# Editing a nanobody against a DUF4279 domain-containing protein

The starting design was a 118-residue nanobody modelled against a DUF4279 domain-containing protein from Paraburkholderia. It lay across a largely helical surface, using framework residues as well as all three complementarity-determining regions (CDRs).

Target sequence: MHSHQLAYASLTISGDDVEPSFWTRYFGVEPDICVRKREPFTTPSGRTSSVPGRTGVWGLRSKSIVSSDQLAPHLRYLIERLALPRHDLRQLVERIDARMRFFCYWSNDSGDRVPDVPEDINAMMESLGGSIEIDEYR

Starting nanobody: QVQLQESGGGLVQPGGSLRLSCAASGSISNLLYMGWYRQVPGKERELVATIFRSGITLFADSARGRFTISRGNAKNTVYLQMNNLKPEDTAVYYCWSHQGYGVGDETWGQGTQVTVSS

Residues are numbered sequentially along each chain, not by an antibody scheme. The target's Phe22 sat at the centre of the interface, surrounded by the binder's Tyr33, Leu47, Thr50, Phe52, Leu58 and Trp96. Nearby, the target's Arg25 rested against the binder's Tyr37, Trp96 and Trp108 and formed a salt bridge with its Glu106. The CDR2 backbone hydrogen-bonded to the target's Gln91 and Arg95.

All structures and outcomes described here are computed predictions, and none was tested experimentally.

## Step 1: S54K and H98Y

Once S54K and H98Y were introduced, the nanobody was predicted to become a much weaker binder. Ser54 in CDR2 had made no lasting contact, while His98 in CDR3 had touched and hydrogen-bonded to the target's Ser21. The variant could not be placed reliably on the target, so its new contacts were unknown. Neither edit was kept.

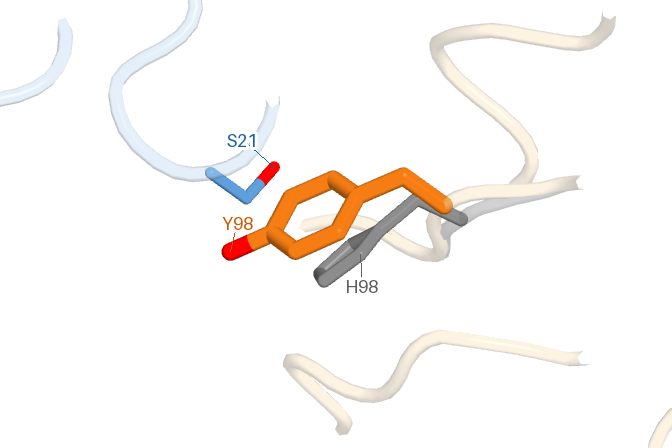
H98Y beside the target's Ser21, overlaid on the earlier pose, with the old side chain gray, the new one orange and target residues blue. Only one of the repeated predictions is pictured each time, with dashes for its possible hydrogen bonds; the text goes by what most predictions agree on, which may be fewer bonds.

## Step 2: L32Q and E106Y

Predicted binding under L32Q and E106Y was severely impaired relative to the start. Leu32 in CDR1 had only grazed the target's Glu19 and Arg36, whereas Glu106 in CDR3 had paired with its Arg25. Neutral tyrosine cannot form that salt bridge, a plausible cost, although the edits were not separated. No dependable pose emerged, and both were dropped.

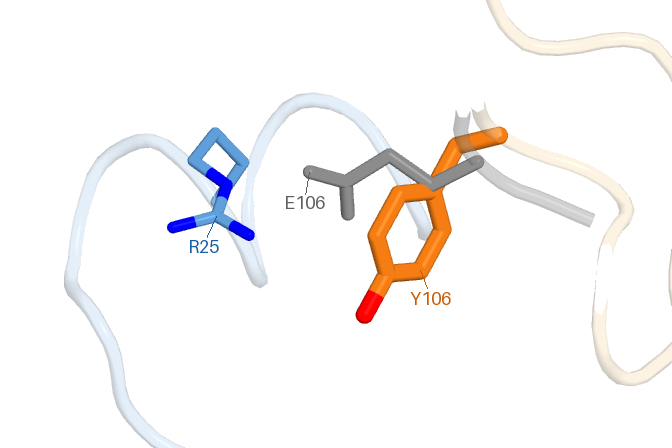
E106Y and the target's Arg25, overlaid on the earlier pose.

## Step 3: T50M and E106W

If T50M and E106W were made, the prediction ran, binding would be badly compromised. Thr50 in CDR2 had rested against the target's Phe22, where a longer methionine might crowd the ring. Tryptophan can stack against arginine, but it lacks the charge that Glu106 had offered the target's Arg25. The variant had no convincing placement and was set aside.

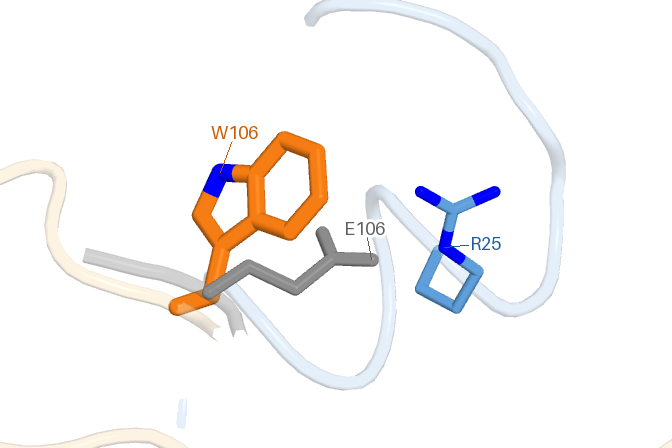
E106W and the target's Arg25, overlaid on the earlier pose.

## Step 4: L32Y and E106N

With the binder carrying L32Y and E106N, its affinity was expected to fall steeply. Tyrosine added bulk where Leu32 had brushed the target's Glu19 and Arg36. Asparagine kept the binder's position 106 polar, but was shorter than glutamate and had no charge for the target's Arg25. Either edit could have contributed to the uncertain pose, and neither was retained.

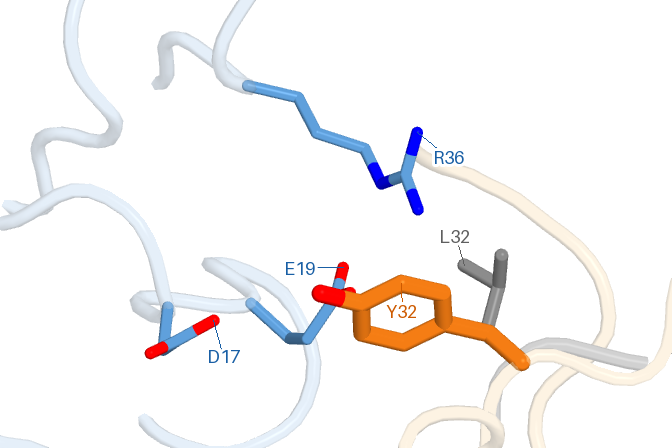
L32Y near the target's Asp17, Glu19 and Arg36, overlaid on the earlier pose.

## Step 5: L58R and E106D

Under L58R and E106D, computed affinity went down sharply. Leu58 in CDR2 had nestled among the target's Phe22, Leu92, Arg95 and Ile96. This mostly hydrophobic patch, already edged by a positive charge, seemed a poor home for arginine. However, E106D also shortened the partner of the target's Arg25, and no reliable pose was available to clarify matters. The pair was discarded.

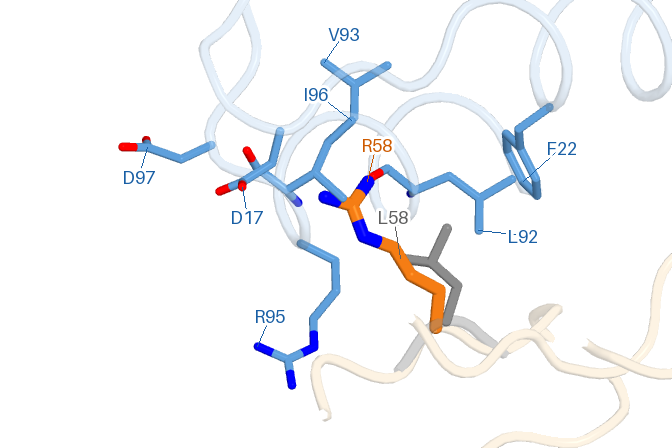
L58R among target residues including Phe22, Leu92, Arg95 and Ile96, overlaid on the earlier pose.

## Step 6: Y101G and V103G

Once Y101G and V103G were introduced, the modelled nanobody became a far weaker binder. In CDR3, Tyr101 had leaned on the target's Arg36, and Val103 had skimmed its Thr24 and Glu30. The glycines removed both side chains and may also have made the loop too flexible. The variant's position was unresolved, and the start remained the best design so far.

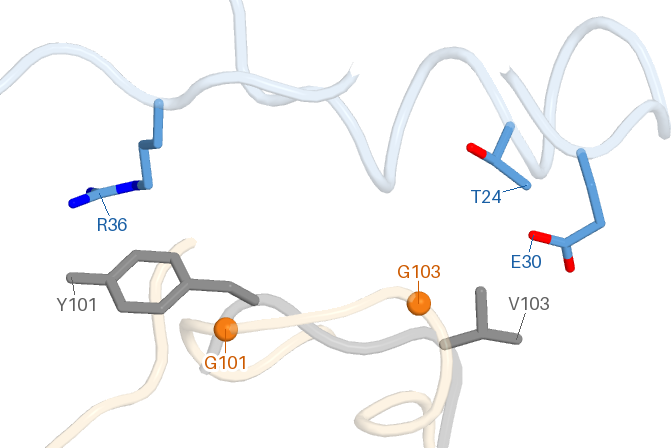
Y101G and V103G with the target's Thr24, Glu30 and Arg36, overlaid on the earlier pose.

## Step 7: I56K and F59K

Binding under I56K and F59K was predicted to be greatly impaired. In CDR2, Ile56 had lain against the target's Asp17 and Arg95, and the Phe59 backbone had hydrogen-bonded to its Gln91. Lysine might attract Asp17, but added positive charge near Arg95 could be unfavorable. Without a trustworthy pose this remained conjecture, and the edits were dropped.

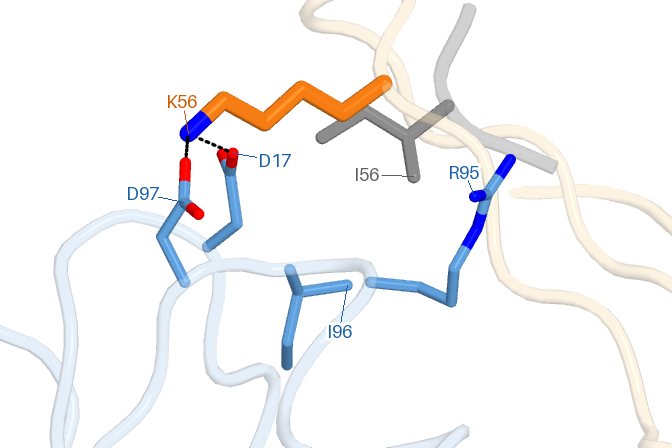
I56K with the target's Asp17, Arg95, Ile96 and Asp97.

## Step 8: E106D

If E106D alone were made, binding would be severely compromised, according to the prediction. Aspartate kept the charge with which Glu106 had engaged the target's Arg25, yet the variant found no reliable pose and was rejected. Because aspartate is one methylene group shorter, this suggested that the salt bridge depended on reach as well as charge.

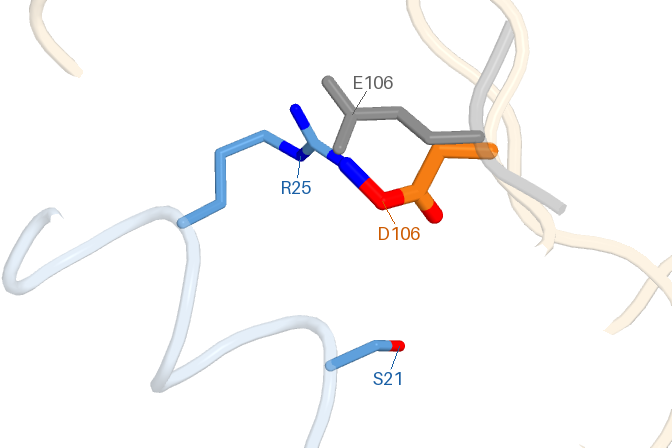
E106D with the target's Ser21 and Arg25.

## Step 9: H98Y

With the binder carrying only H98Y, its affinity was expected to fall a long way. Tyr98 still touched the target's Ser21, but the hydrogen bond made by histidine was gone. Contact from an aromatic ring was apparently insufficient, perhaps because tyrosine's distant hydroxyl could not stand in for a histidine ring nitrogen. His98 stayed.

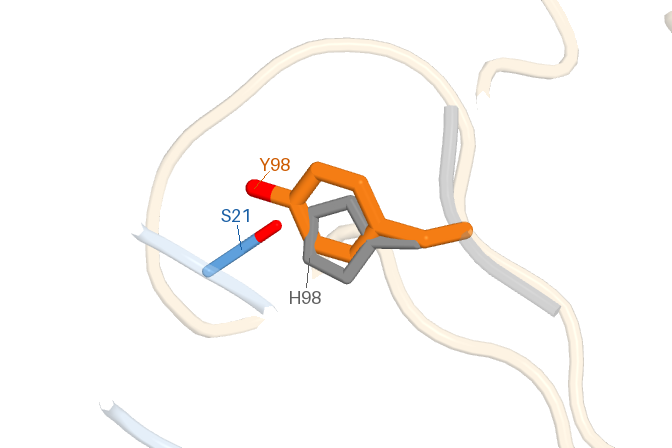
H98Y beside the target's Ser21.

## Step 10: F59L and V103I

Under F59L and V103I, predicted affinity went down steeply. The binder's Phe59 had bonded to the target's Gln91 through its backbone, which leucine could also supply, and Val103 had made only glancing contact. These contacts did not explain why such mild edits left the pose undetermined. Neither was kept.

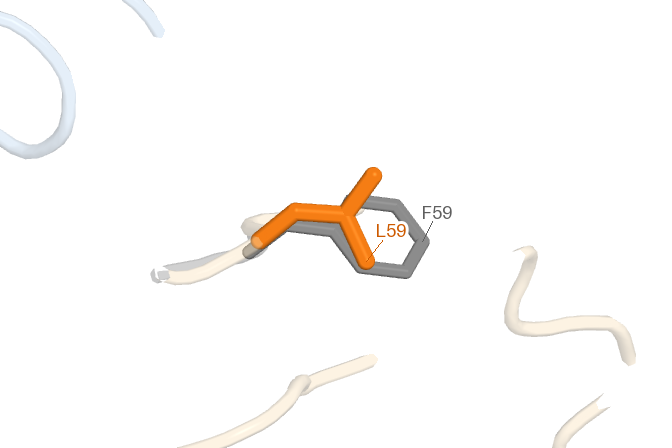
F59L, with no target residue close enough to be drawn.

## Step 11: Y101G and E106D

Once Y101G and E106D were introduced, the nanobody was predicted to bind far more weakly. These CDR3 edits removed the ring that had met the target's Arg36 and shortened the acid that had reached its Arg25. No credible pose resulted, and both were discarded. Since E106D had been very damaging alone, this step revealed little about Tyr101.

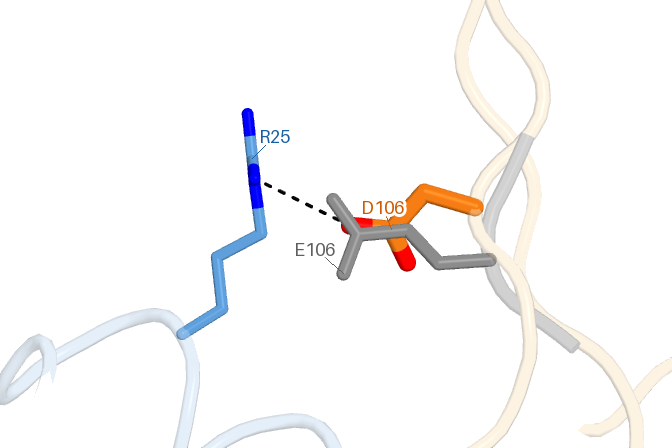
E106D beside the target's Arg25.

## Step 12: T50S

Modelled binding under T50S was heavily impaired. The binder's Thr50 had pressed against the target's Phe22, and with serine the complex could no longer be modelled with confidence. Serine retains the hydroxyl but lacks the methyl group, so threonine's compact, branched shape probably mattered for the fit against the ring. The starting design again stood.

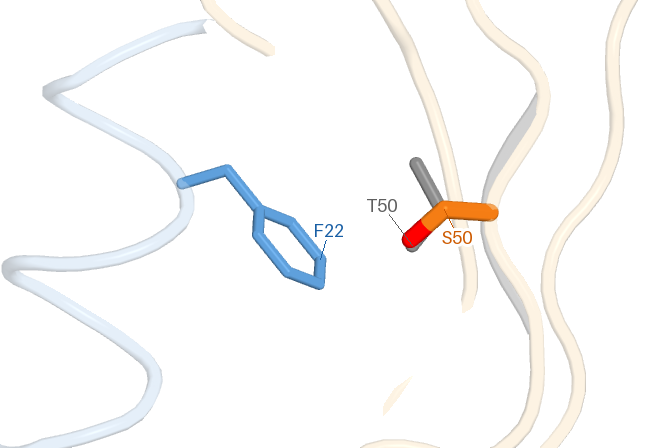
T50S and the target's Phe22, overlaid on the earlier pose.

## Step 13: T57E

If T57E were made, the prediction indicated, binding would be greatly improved. Position 57 in CDR2 hydrogen-bonded through its backbone to the target's Arg95 both before and after. A negative charge near that arginine may have helped, although no salt bridge appeared.

Elsewhere, the binder's Asp61 lost both a backbone hydrogen bond and a close like-charge approach to the target's Asp88. Relief of that repulsion was another possible benefit, but the contacts did not settle the cause. The T57E variant became the best design so far.

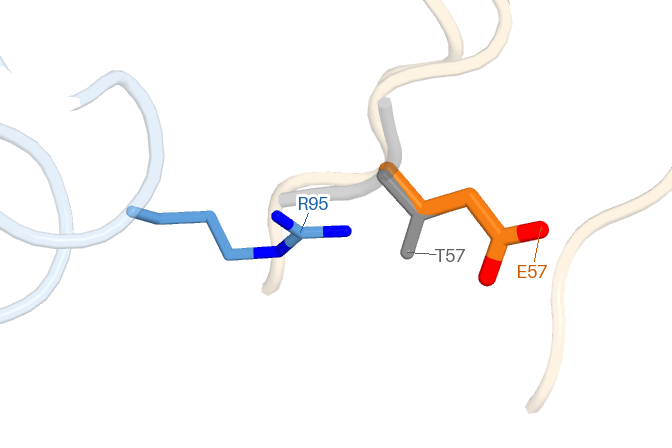
T57E beside the target's Arg95.

## Step 14: Y33F and G100R

With Y33F and G100R added to the T57E design, affinity was expected to rise. In CDR1, Phe33 gave up tyrosine's hydrogen bonds to the target's Ser21 and Phe22 backbone, while its ring lay against Glu19, Ser21 and Phe22. In CDR3, where Gly100 had made no consistent contact, arginine formed a salt bridge with the target's Glu39, though it also approached the like-charged Arg36.

The new bridge may have outweighed these costs, or phenylalanine may have fitted better; neither edit was tried alone. Both were carried forward with T57E as the best design so far.

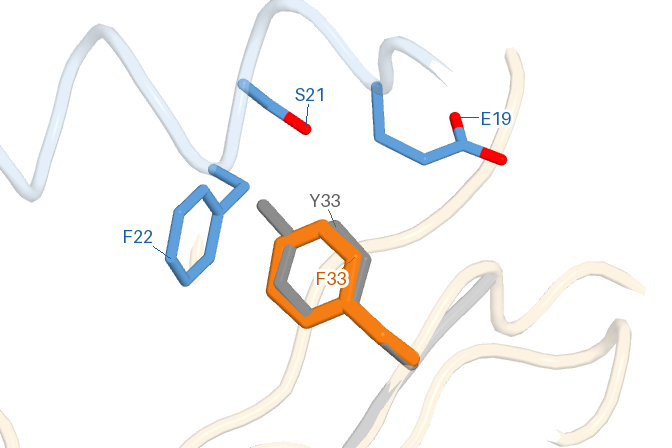
Y33F with the target's Glu19, Ser21 and Phe22.

## Step 15: E106T

Under E106T, computed affinity went down sharply from that of the best design so far. Short, neutral threonine could not reproduce the salt bridge from Glu106 to the target's Arg25, and the variant had no dependable placement. As with the earlier replacements here, the likely problem was failing to supply charge and reach together. Glu106 was retained.

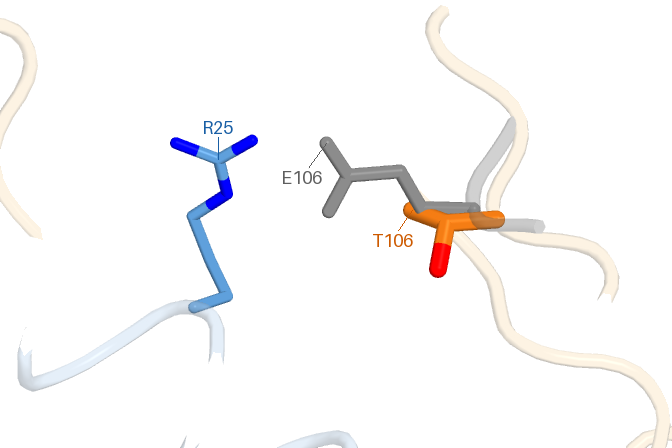
E106T and the target's Arg25, overlaid on the earlier pose.

## Step 16: I56L and L58V

Once I56L and L58V were introduced, the nanobody became a much weaker binder in the prediction. Ile56 had by now been touching only the target's Asp17, while Leu58 still met its Phe22, Leu92, Arg95 and Ile96. Both edits preserved hydrophobicity, which pointed to shape: valine may have fallen short, or the altered branching at position 56 may have fitted poorly. The pose was uncertain, and the pair was dropped.

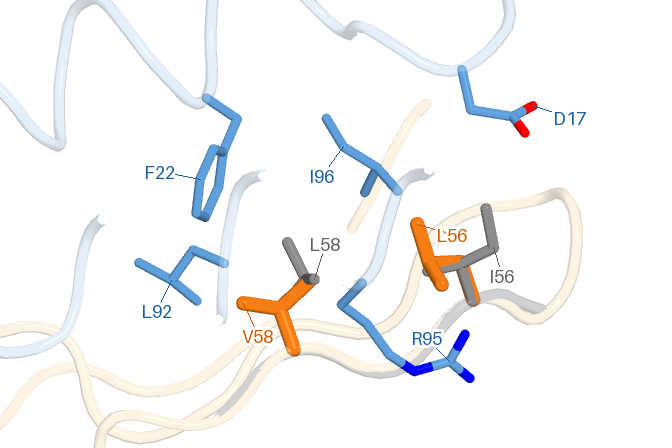
L58V and I56L with the target's Asp17, Phe22, Leu92, Arg95 and Ile96, overlaid on the earlier pose.

## Step 17: L32D and F33Y

Predicted binding under L32D and F33Y was strongly impaired. The binder's Leu32 had come to rest against the target's Arg36. Aspartate formed a salt bridge with that arginine but also sat near the target's negatively charged Glu19. Restoring Tyr33 recovered the hydrogen bonds to the target's Ser21 and Phe22 backbone.

Repulsion, lost packing and the cost of stripping water from polar groups may have outweighed the added bonds, though the two edits' effects could not be separated. Neither was kept.

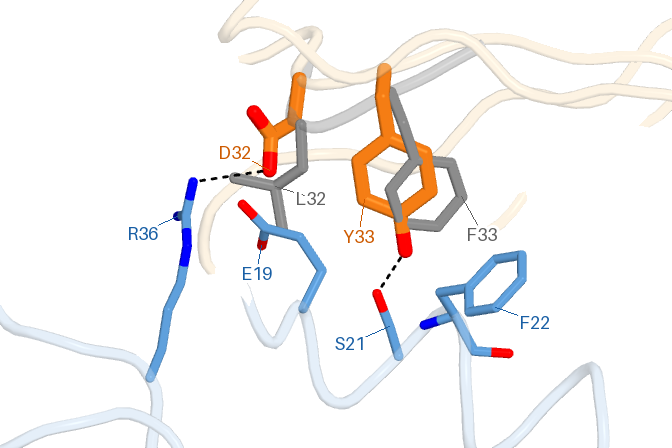
F33Y and L32D with the target's Glu19, Ser21, Phe22 and Arg36.

## Step 18: T50N and H98D

If T50N and H98D were made, modelled binding would be badly compromised. Asparagine put a polar amide where Thr50 had met the target's Phe22, and aspartate put a short acid where His98 had hydrogen-bonded to its Ser21. Each position had already been sensitive to a single edit, so either could have been responsible. The variant could not be positioned reliably and was set aside.

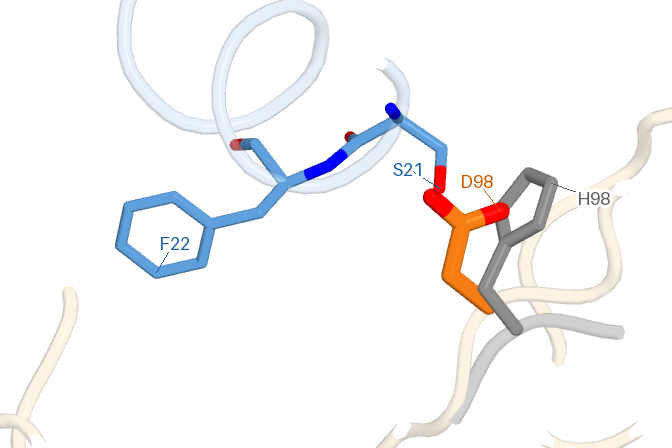
H98D with the target's Ser21 and Phe22, overlaid on the earlier pose.

## The final design: Y33F, T57E and G100R

The best design overall came from step 14 and carried Y33F, T57E and G100R. It was predicted to bind far better than the start, with a confidently modelled interface.

Final nanobody: QVQLQESGGGLVQPGGSLRLSCAASGSISNLLFMGWYRQVPGKERELVATIFRSGIELFADSARGRFTISRGNAKNTVYLQMNNLKPEDTAVYYCWSHQRYGVGDETWGQGTQVTVSS

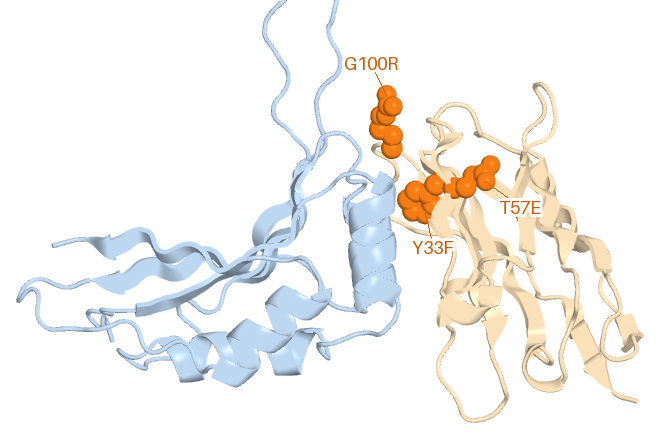
The whole final complex, with the target pale blue, the binder pale orange and the side chains that differ from the start as orange spheres.

## What this target wants from a binder

The predictions favored a close-fitting, largely hydrophobic enclosure for the target's Phe22, built from the binder's Phe33, Leu47, Thr50, Phe52, Leu58 and Trp96. For the target's Arg25, they favored the reach and charge of glutamate at binder position 106, alongside the aromatic Tyr37, Trp96 and Trp108. Single edits supported Glu106, the branched Thr50, and His98 as a hydrogen-bonding partner for the target's Ser21.

Around this core, the predictions favored glutamate at binder position 57, with the CDR2 backbone bonds to the target's Gln91 and Arg95 intact. They also favored, as a pair, Phe33 and an Arg100 that reached the target's Glu39.

The clearest things to avoid were shortening or neutralizing the binder's Glu106, trimming Thr50 and giving up the His98 hydrogen bond. Paired edits argued more tentatively against new positive charges in CDR2, a smaller side chain at position 58, extra glycines in CDR3 and an acid at position 32. Near the target's Phe22 and Arg25, the predictions favored an exact fit, and even chemically similar side chains were poor substitutes.